User: What chemical problem does this TraR/DksA family transcriptional regulator from the Telluria group pose for a 65-residue minibinder?
Target: MNGLETQQWETLQERLRQDYAGLLAQLADETLHTAALRRPLPHETQASPSDNASQRSFEAQQMEAAAHTLQQLQSVRHALTKFAEASYGLCESCGDHIGYSRLNARPDARLCIDCQTRAELHGRPQPA
Starting binder: SEEEEEEEELERMYEELAKILEQLKSGQLSSELFKGDEELYKKAKEGYKKLIEAAKIFLEILKNN

Predicted structure:
Amino acid sequence: MNGLETQQWETLQERLRQDYAGLLAQLADETLHTAALRRPLPHETQASPSDNASQRSFEAQQMEAAAHTLQQLQSVRHALTKFAEASYGLCESCGDHIGYSRLNARPDARLCIDCQTRAELHGRPQPA
Amino acid sequence: SEEEEEEEELERMYEELAKILEQLKSGQLSSELFKGDEELYKKAKEGYKKLIEAAKIFLEILKNN
């Protein structure tokens, strides 16, 4: 279906389901770790401005990891809904087959390689 | 200032977590996505529950700071 053999279709769906379940657990862990870092430090006089700045930088990195995991979760969920609609494997821009090789490497891909390349070129201005 | 930087970072963290929680409350988890694999659905459901609990803890800490 959509350029995929039945076995390829079923394998990709199962991989995405596993990814979704794993990303939920990962996001929960990242959110809890970020929350634990926000606990007030003991207010002793040995804390320095550089120590406080390092703590805030680390908190920001943890929050960025959680935000990235959320983006991955949403992308995987989107791919899973396409199985129910029988549209998985079709390029969202041109309707052509994305292809098994690309989907095997990136199961949540939305565009075929040609359309992906065009989208990247439109985001990069020509000289002048 | 150091206080303004800390407040801005706290607001960013609050906004990101509120966005995560809102996405999860909107019914991100559906049994239709796992049709035919009830064991994986139960695992995903447990992860979802843990995430909601973690998000609530984080929001409580932010409000008390």

Expert: The site is mostly helical and mixes leucines and alanines with charged side chains. A binder must cover greasy patches without stranding the charges beside them. All structures and changes in binding described here come from computation, not measurement.

User: The starting design is the first incumbent, or best so far. What does L33R do in the binder's loop?

Expert: It is predicted to impair binding. A hydrophobic side chain becomes a positive one, but neither version docks reliably, so no contact explains the loss.

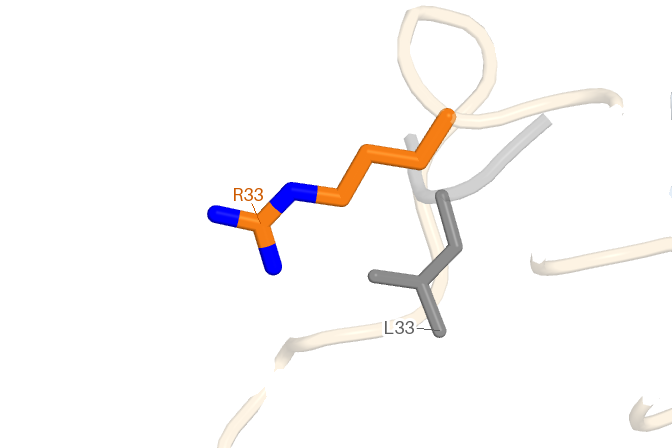
L33R, with no target residue near enough to draw; close-ups show old side chains gray, new ones orange and target residues blue. Each close-up shows one of several predicted models, with close polar atoms joined by dashes; the text follows the consensus of the predictions, so the two can differ.

User: What about A44D, in the binder's second helix?

Expert: The calculation disfavors it. Aspartate adds charge and suits helices less than alanine, though with both placements uncertain, the cause is open.

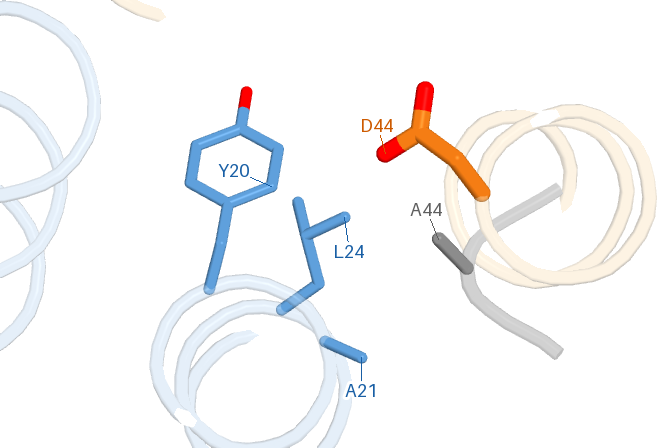
A44D with target Y20, A21 and L24.

User: And L29S, in the loop?

Expert: Predicted affinity is about unchanged. Trading leucine for a small polar residue leaves the docking unresolved, and the incumbent stays.

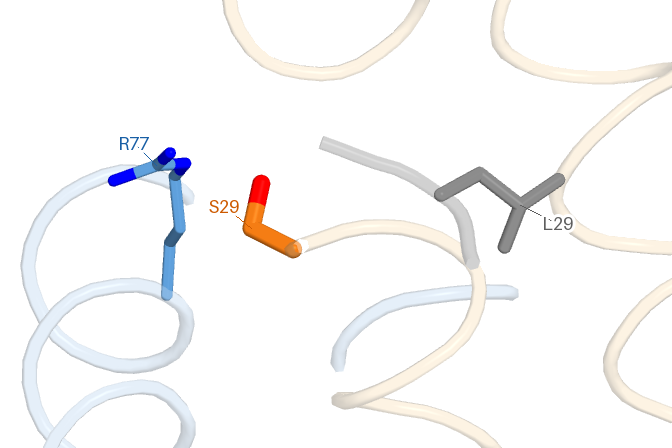
L29S with target R77.

User: How does L33Q fare?

Expert: It is predicted to bind more weakly, again without a dependable pose. Neutral glutamine loses as arginine does, suggesting that the leucine's hydrophobic character matters.

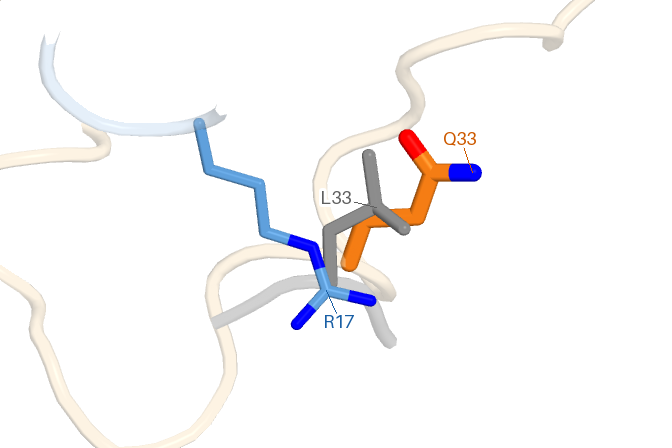
L33Q with target R17.

User: What happens with I61R, late in the second helix?

Expert: The calculation is essentially indifferent. No trustworthy interface emerges with either the branched hydrophobe or the long cation, so the swap is dropped.

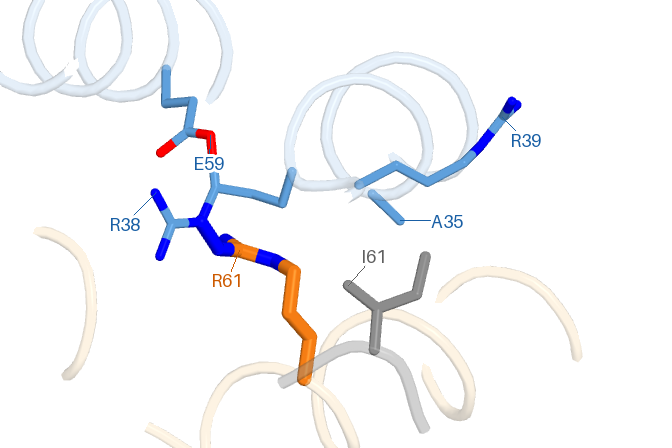
I61R with target A35, R38, R39 and E59.

User: And the loop swap Q28E?

Expert: Predicted binding holds roughly level. Glutamate adds a negative charge at similar size, but the placement remains uncertain and the starting design remains the incumbent.

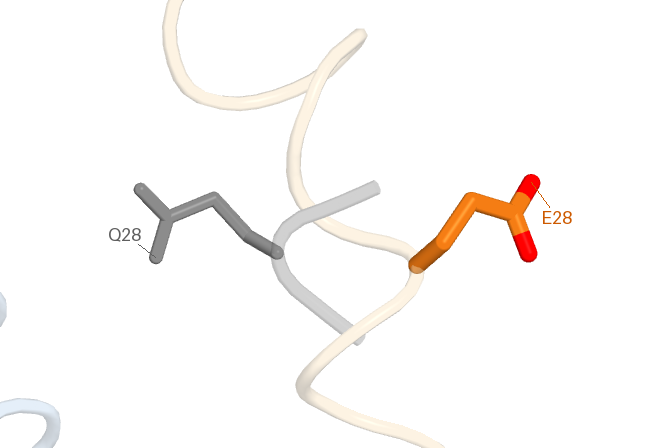
Q28E, with no target residue near enough to draw.

User: What does E16Q do in the first helix?

Expert: It is predicted to improve binding and becomes the incumbent. The binder now has a credible pose, with its Q16 resting against target L70. A neutral amide probably costs less than a carboxylate to bury beside leucine.

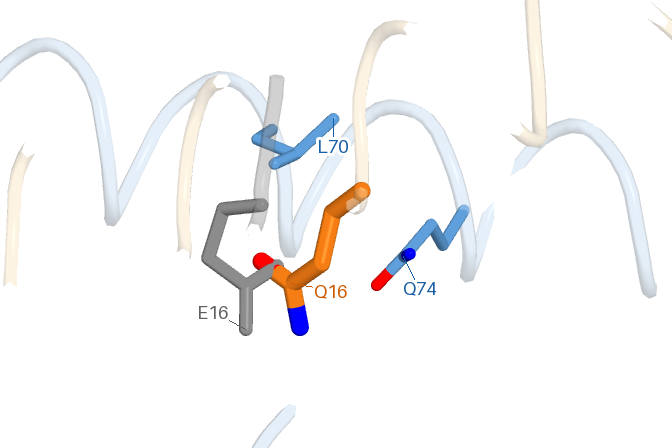
E16Q with target L70 and Q74.

User: How about E9F in the first helix, together with L29P in the loop?

Expert: Predicted affinity rises sharply, and both swaps enter the incumbent. Binder E9 only grazes target M63, whereas F9 lies against target R56 and E59. Binder L29 skims target R77, whereas P29 nestles against target Y20 and L24. Binder E2 also gains a hydrogen bond to target N52, and binder E2 and E5 form salt bridges with target R56.

An aromatic ring can cover the aliphatic stems of charged residues, and proline can stiffen a loop while offering a nonpolar surface. Either could help, but this trial cannot divide the credit.

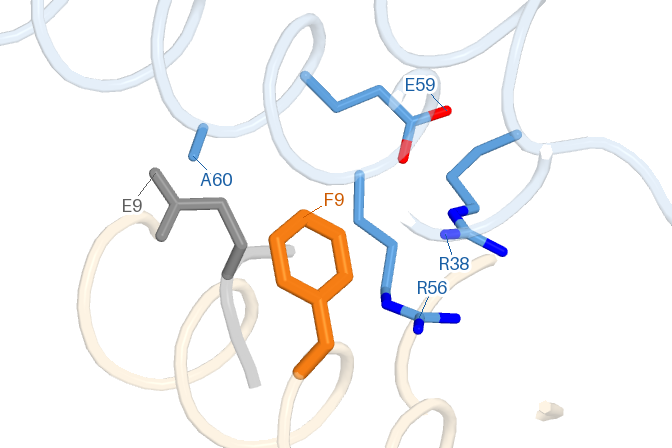
E9F with target R38, R56, E59 and A60.

User: What follows from E6D in the first helix plus K35S in the loop?

Expert: The pair is disfavored by the calculation. Binder E6 forms salt bridges with target R38 and R56, but the shorter D6 reaches only R56. Binder S35 keeps the backbone hydrogen bond that K35 makes to target R17. Elsewhere, binder E2 loses its bridge to target R56, and binder Q28 its backbone bond to target Y20. Shorter reach is a plausible cause, though neither swap is tested alone.

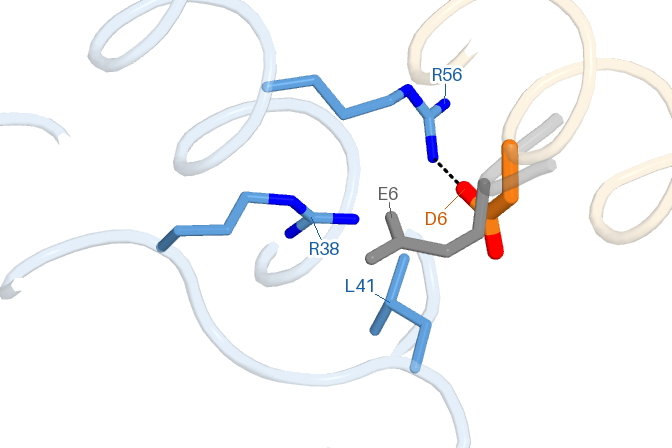
E6D with target R38, L41 and R56.

User: And L33A?

Expert: This design is predicted to bind far more weakly. Binder L33 fits against target R77, L80 and T81, while alanine retains only the backbone hydrogen bond to target R17. Distant contacts go too, including binder M13 with target E59 and binder L24 with target L70. With arginine and glutamine also disfavored, the position appears to need both bulk and hydrophobicity.

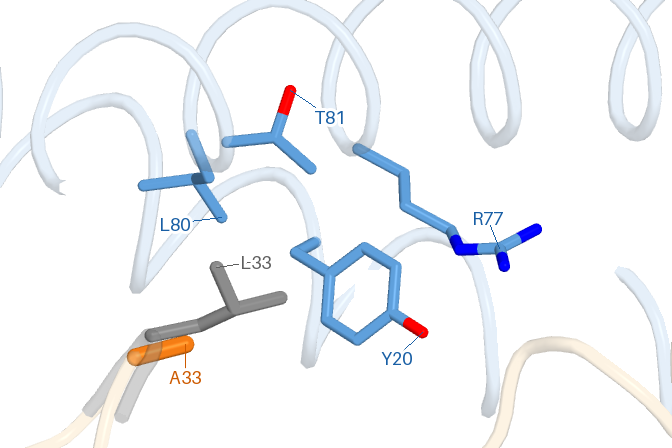
L33A with target Y20, R77, L80 and T81.

User: What does A55Q do in the second helix?

Expert: Predicted affinity falls steeply. Binder A55 just brushes target T31, and glutamine finds no lasting partner. New packing appears against target L27, T31 and A35, but binder Y48 leaves target L24 and binder Q28 loses its bond to target Y20. The larger side chain may force the helices to settle differently.

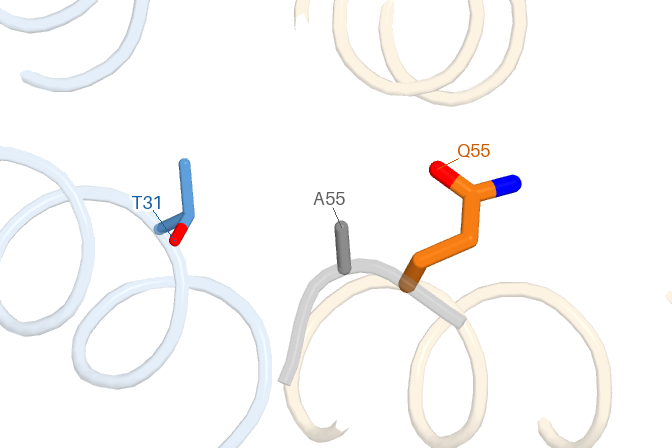
A55Q with target T31.

User: What about Y48E, on the same helix?

Expert: It is predicted to impair binding. Like the tyrosine, glutamate touches target L24, and it adds a hydrogen bond to target Y20 and a salt bridge to target R77. However, the pose shifts. The binder's first helix gains packing on target M63 and L70, while its E2 and E5 lose their polar links to the target's N52 and R56 patch. Those losses may outweigh the gains.

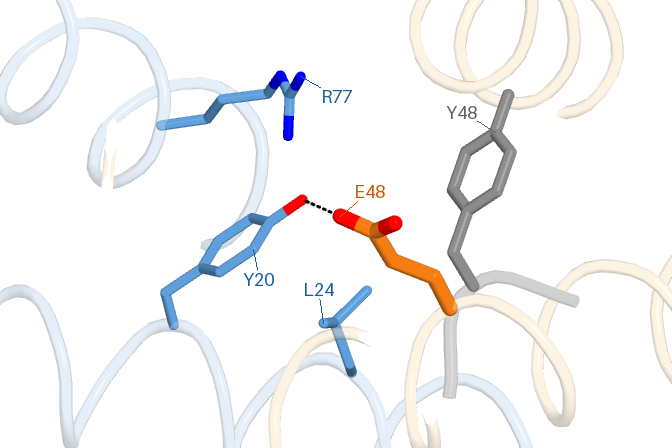
Y48E with target Y20, L24 and R77.

User: And E2L, at the start of the first helix, with Y48F?

Expert: The calculation strongly disfavors them. Leucine cannot reproduce binder E2's hydrogen bond to target N52 or its salt bridge to target R56, and binder E5 loses its bridge as well. Binder F48 still meets target L24, as tyrosine does. That points toward E2L, but the missing tyrosine hydroxyl could contribute.

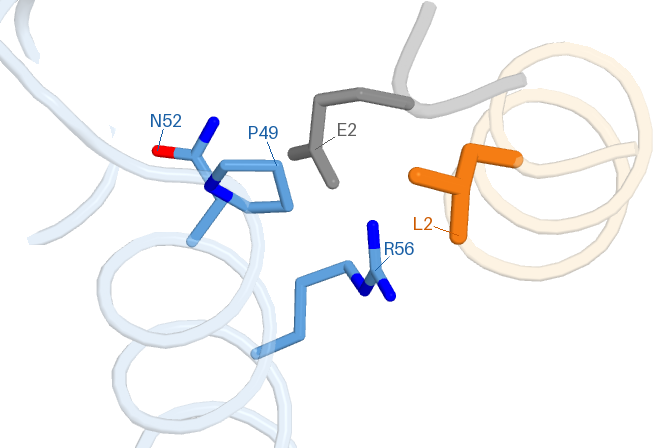
E2L with target P49, N52 and R56.

User: How does A44F fare?

Expert: Predicted affinity drops a long way. Binder A44 sits against target A21, and with phenylalanine the complex no longer has a reliable pose. Since aspartate is also disfavored, this spot likely has room only for something small and nonpolar.

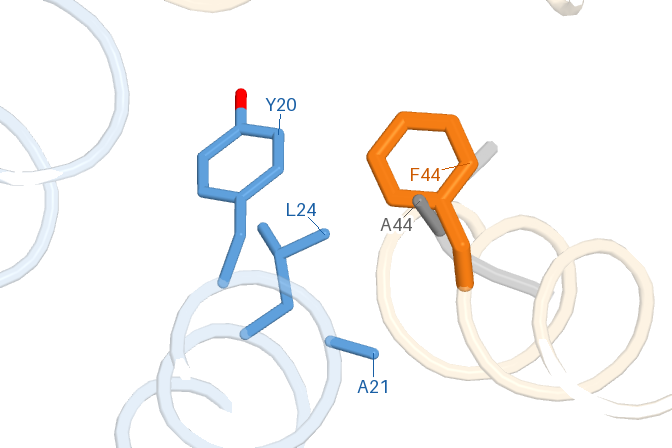
A44F with target Y20, A21 and L24.

User: What happens with S30E in the loop?

Expert: Binding is predicted to weaken. Binder S30 hardly reaches target R77, while glutamate leans on target Y20 and hydrogen bonds to it. Meanwhile, binder Q28 loses its backbone bond to that tyrosine, and binder E2 its bond to target N52. The new interaction may simply displace a better one.

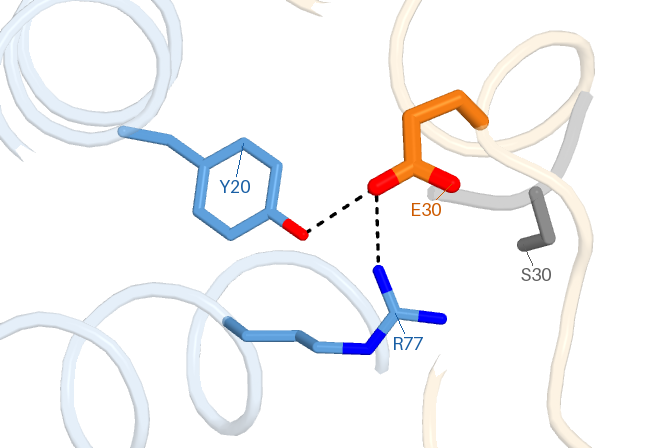
S30E with target Y20 and R77.

User: And I57V in the second helix?

Expert: It is disfavored by the calculation. Neither side chain touches the target consistently, so direct contacts do not explain this. Binder E2, M13 and Q28 lose links to target N52, E59 and Y20 respectively, perhaps because the smaller valine alters the binder's own packing.

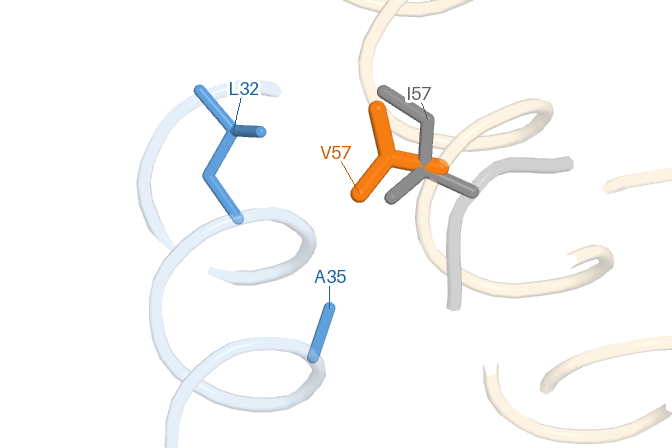
I57V with target L32 and A35.

User: What does G27T do, at the end of the first helix?

Expert: The design is predicted to bind more tightly and becomes the incumbent. Threonine preserves the glycine's backbone hydrogen bond to target Y20 and adds packing against target L73. Its short, branched side chain plausibly fills a gap without disturbing that bond.

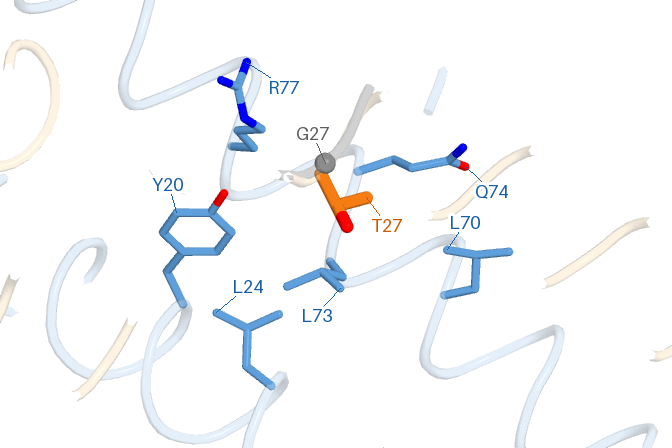
G27T with target Y20, L24, L70, L73, Q74 and R77.

User: How about Q23D in the first helix with F34L in the loop?

Expert: Together they are predicted to impair binding greatly. Binder Q23 lies along target L70, while the shorter, charged aspartate only glances off target Q74. Binder F34 covers target R17 and Y20; leucine keeps Y20 but trades R17 for A21 and L24. Despite new packing by binder L40 and L51, binder E2 loses hold of target N52 and R56. Either swap could be responsible.

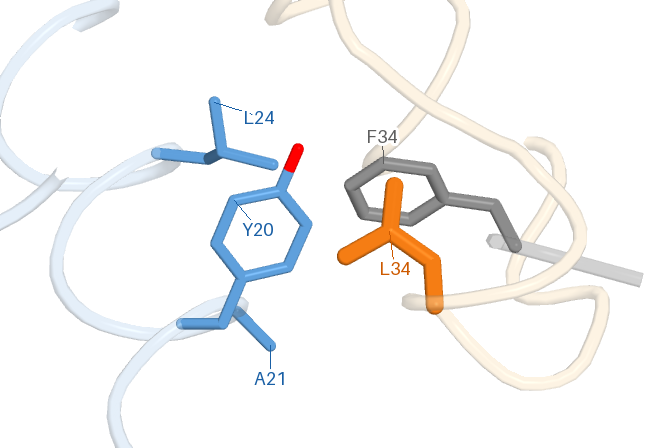
F34L with target Y20, A21 and L24.

User: Which design is best overall?

Expert: The incumbent carrying E9F, E16Q, G27T and L29P. It is predicted to bind far more tightly than the start, with a confidently modelled interface.
Final binder: SEEEEEEEFLERMYEQLAKILEQLKSTQPSSELFKGDEELYKKAKEGYKKLIEAAKIFLEILKNN

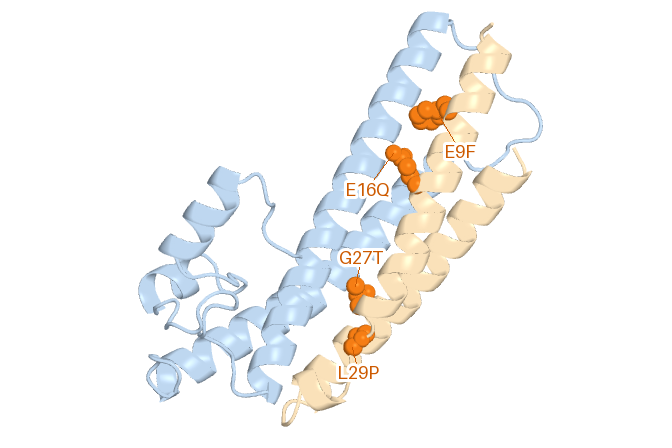
The final complex, with the target pale blue, the binder pale orange and side chains that differ from the start as orange spheres.

User: So what does this target want from a binder?

Expert: The predictions favor an acidic tip on the first helix, with binder E2, E5 and E6 reaching the target patch of R38, N52 and R56, and aromatic F9 alongside. Further along, they favor uncharged residues: binder M13 and Q16 meet target M63 in the final pose, binder I20, Q23 and L24 cover target L70, and compact binder T27 meets target L73.

In the loop, they favor backbone hydrogen bonds to target R17, Y20 and R77, supported by nonpolar packing from binder P29, F34 and especially the bulky L33. The support for F9, P29 and F34 comes from paired swaps, so it is less certain.

On the second helix, they favor small side chains at binder 44 and 55, with binder Y48 against target L24. Binder K50 pairs with target D29, and binder L51, A54 and F58 line the target helix from L27 to A35, although no trial varies those four.

The calculations argue against shrinking binder L33 or making it polar, crowding binder A44 or A55, and trimming binder I57. They also disfavor new polar contacts, as in Y48E and S30E, that come at the expense of established ones.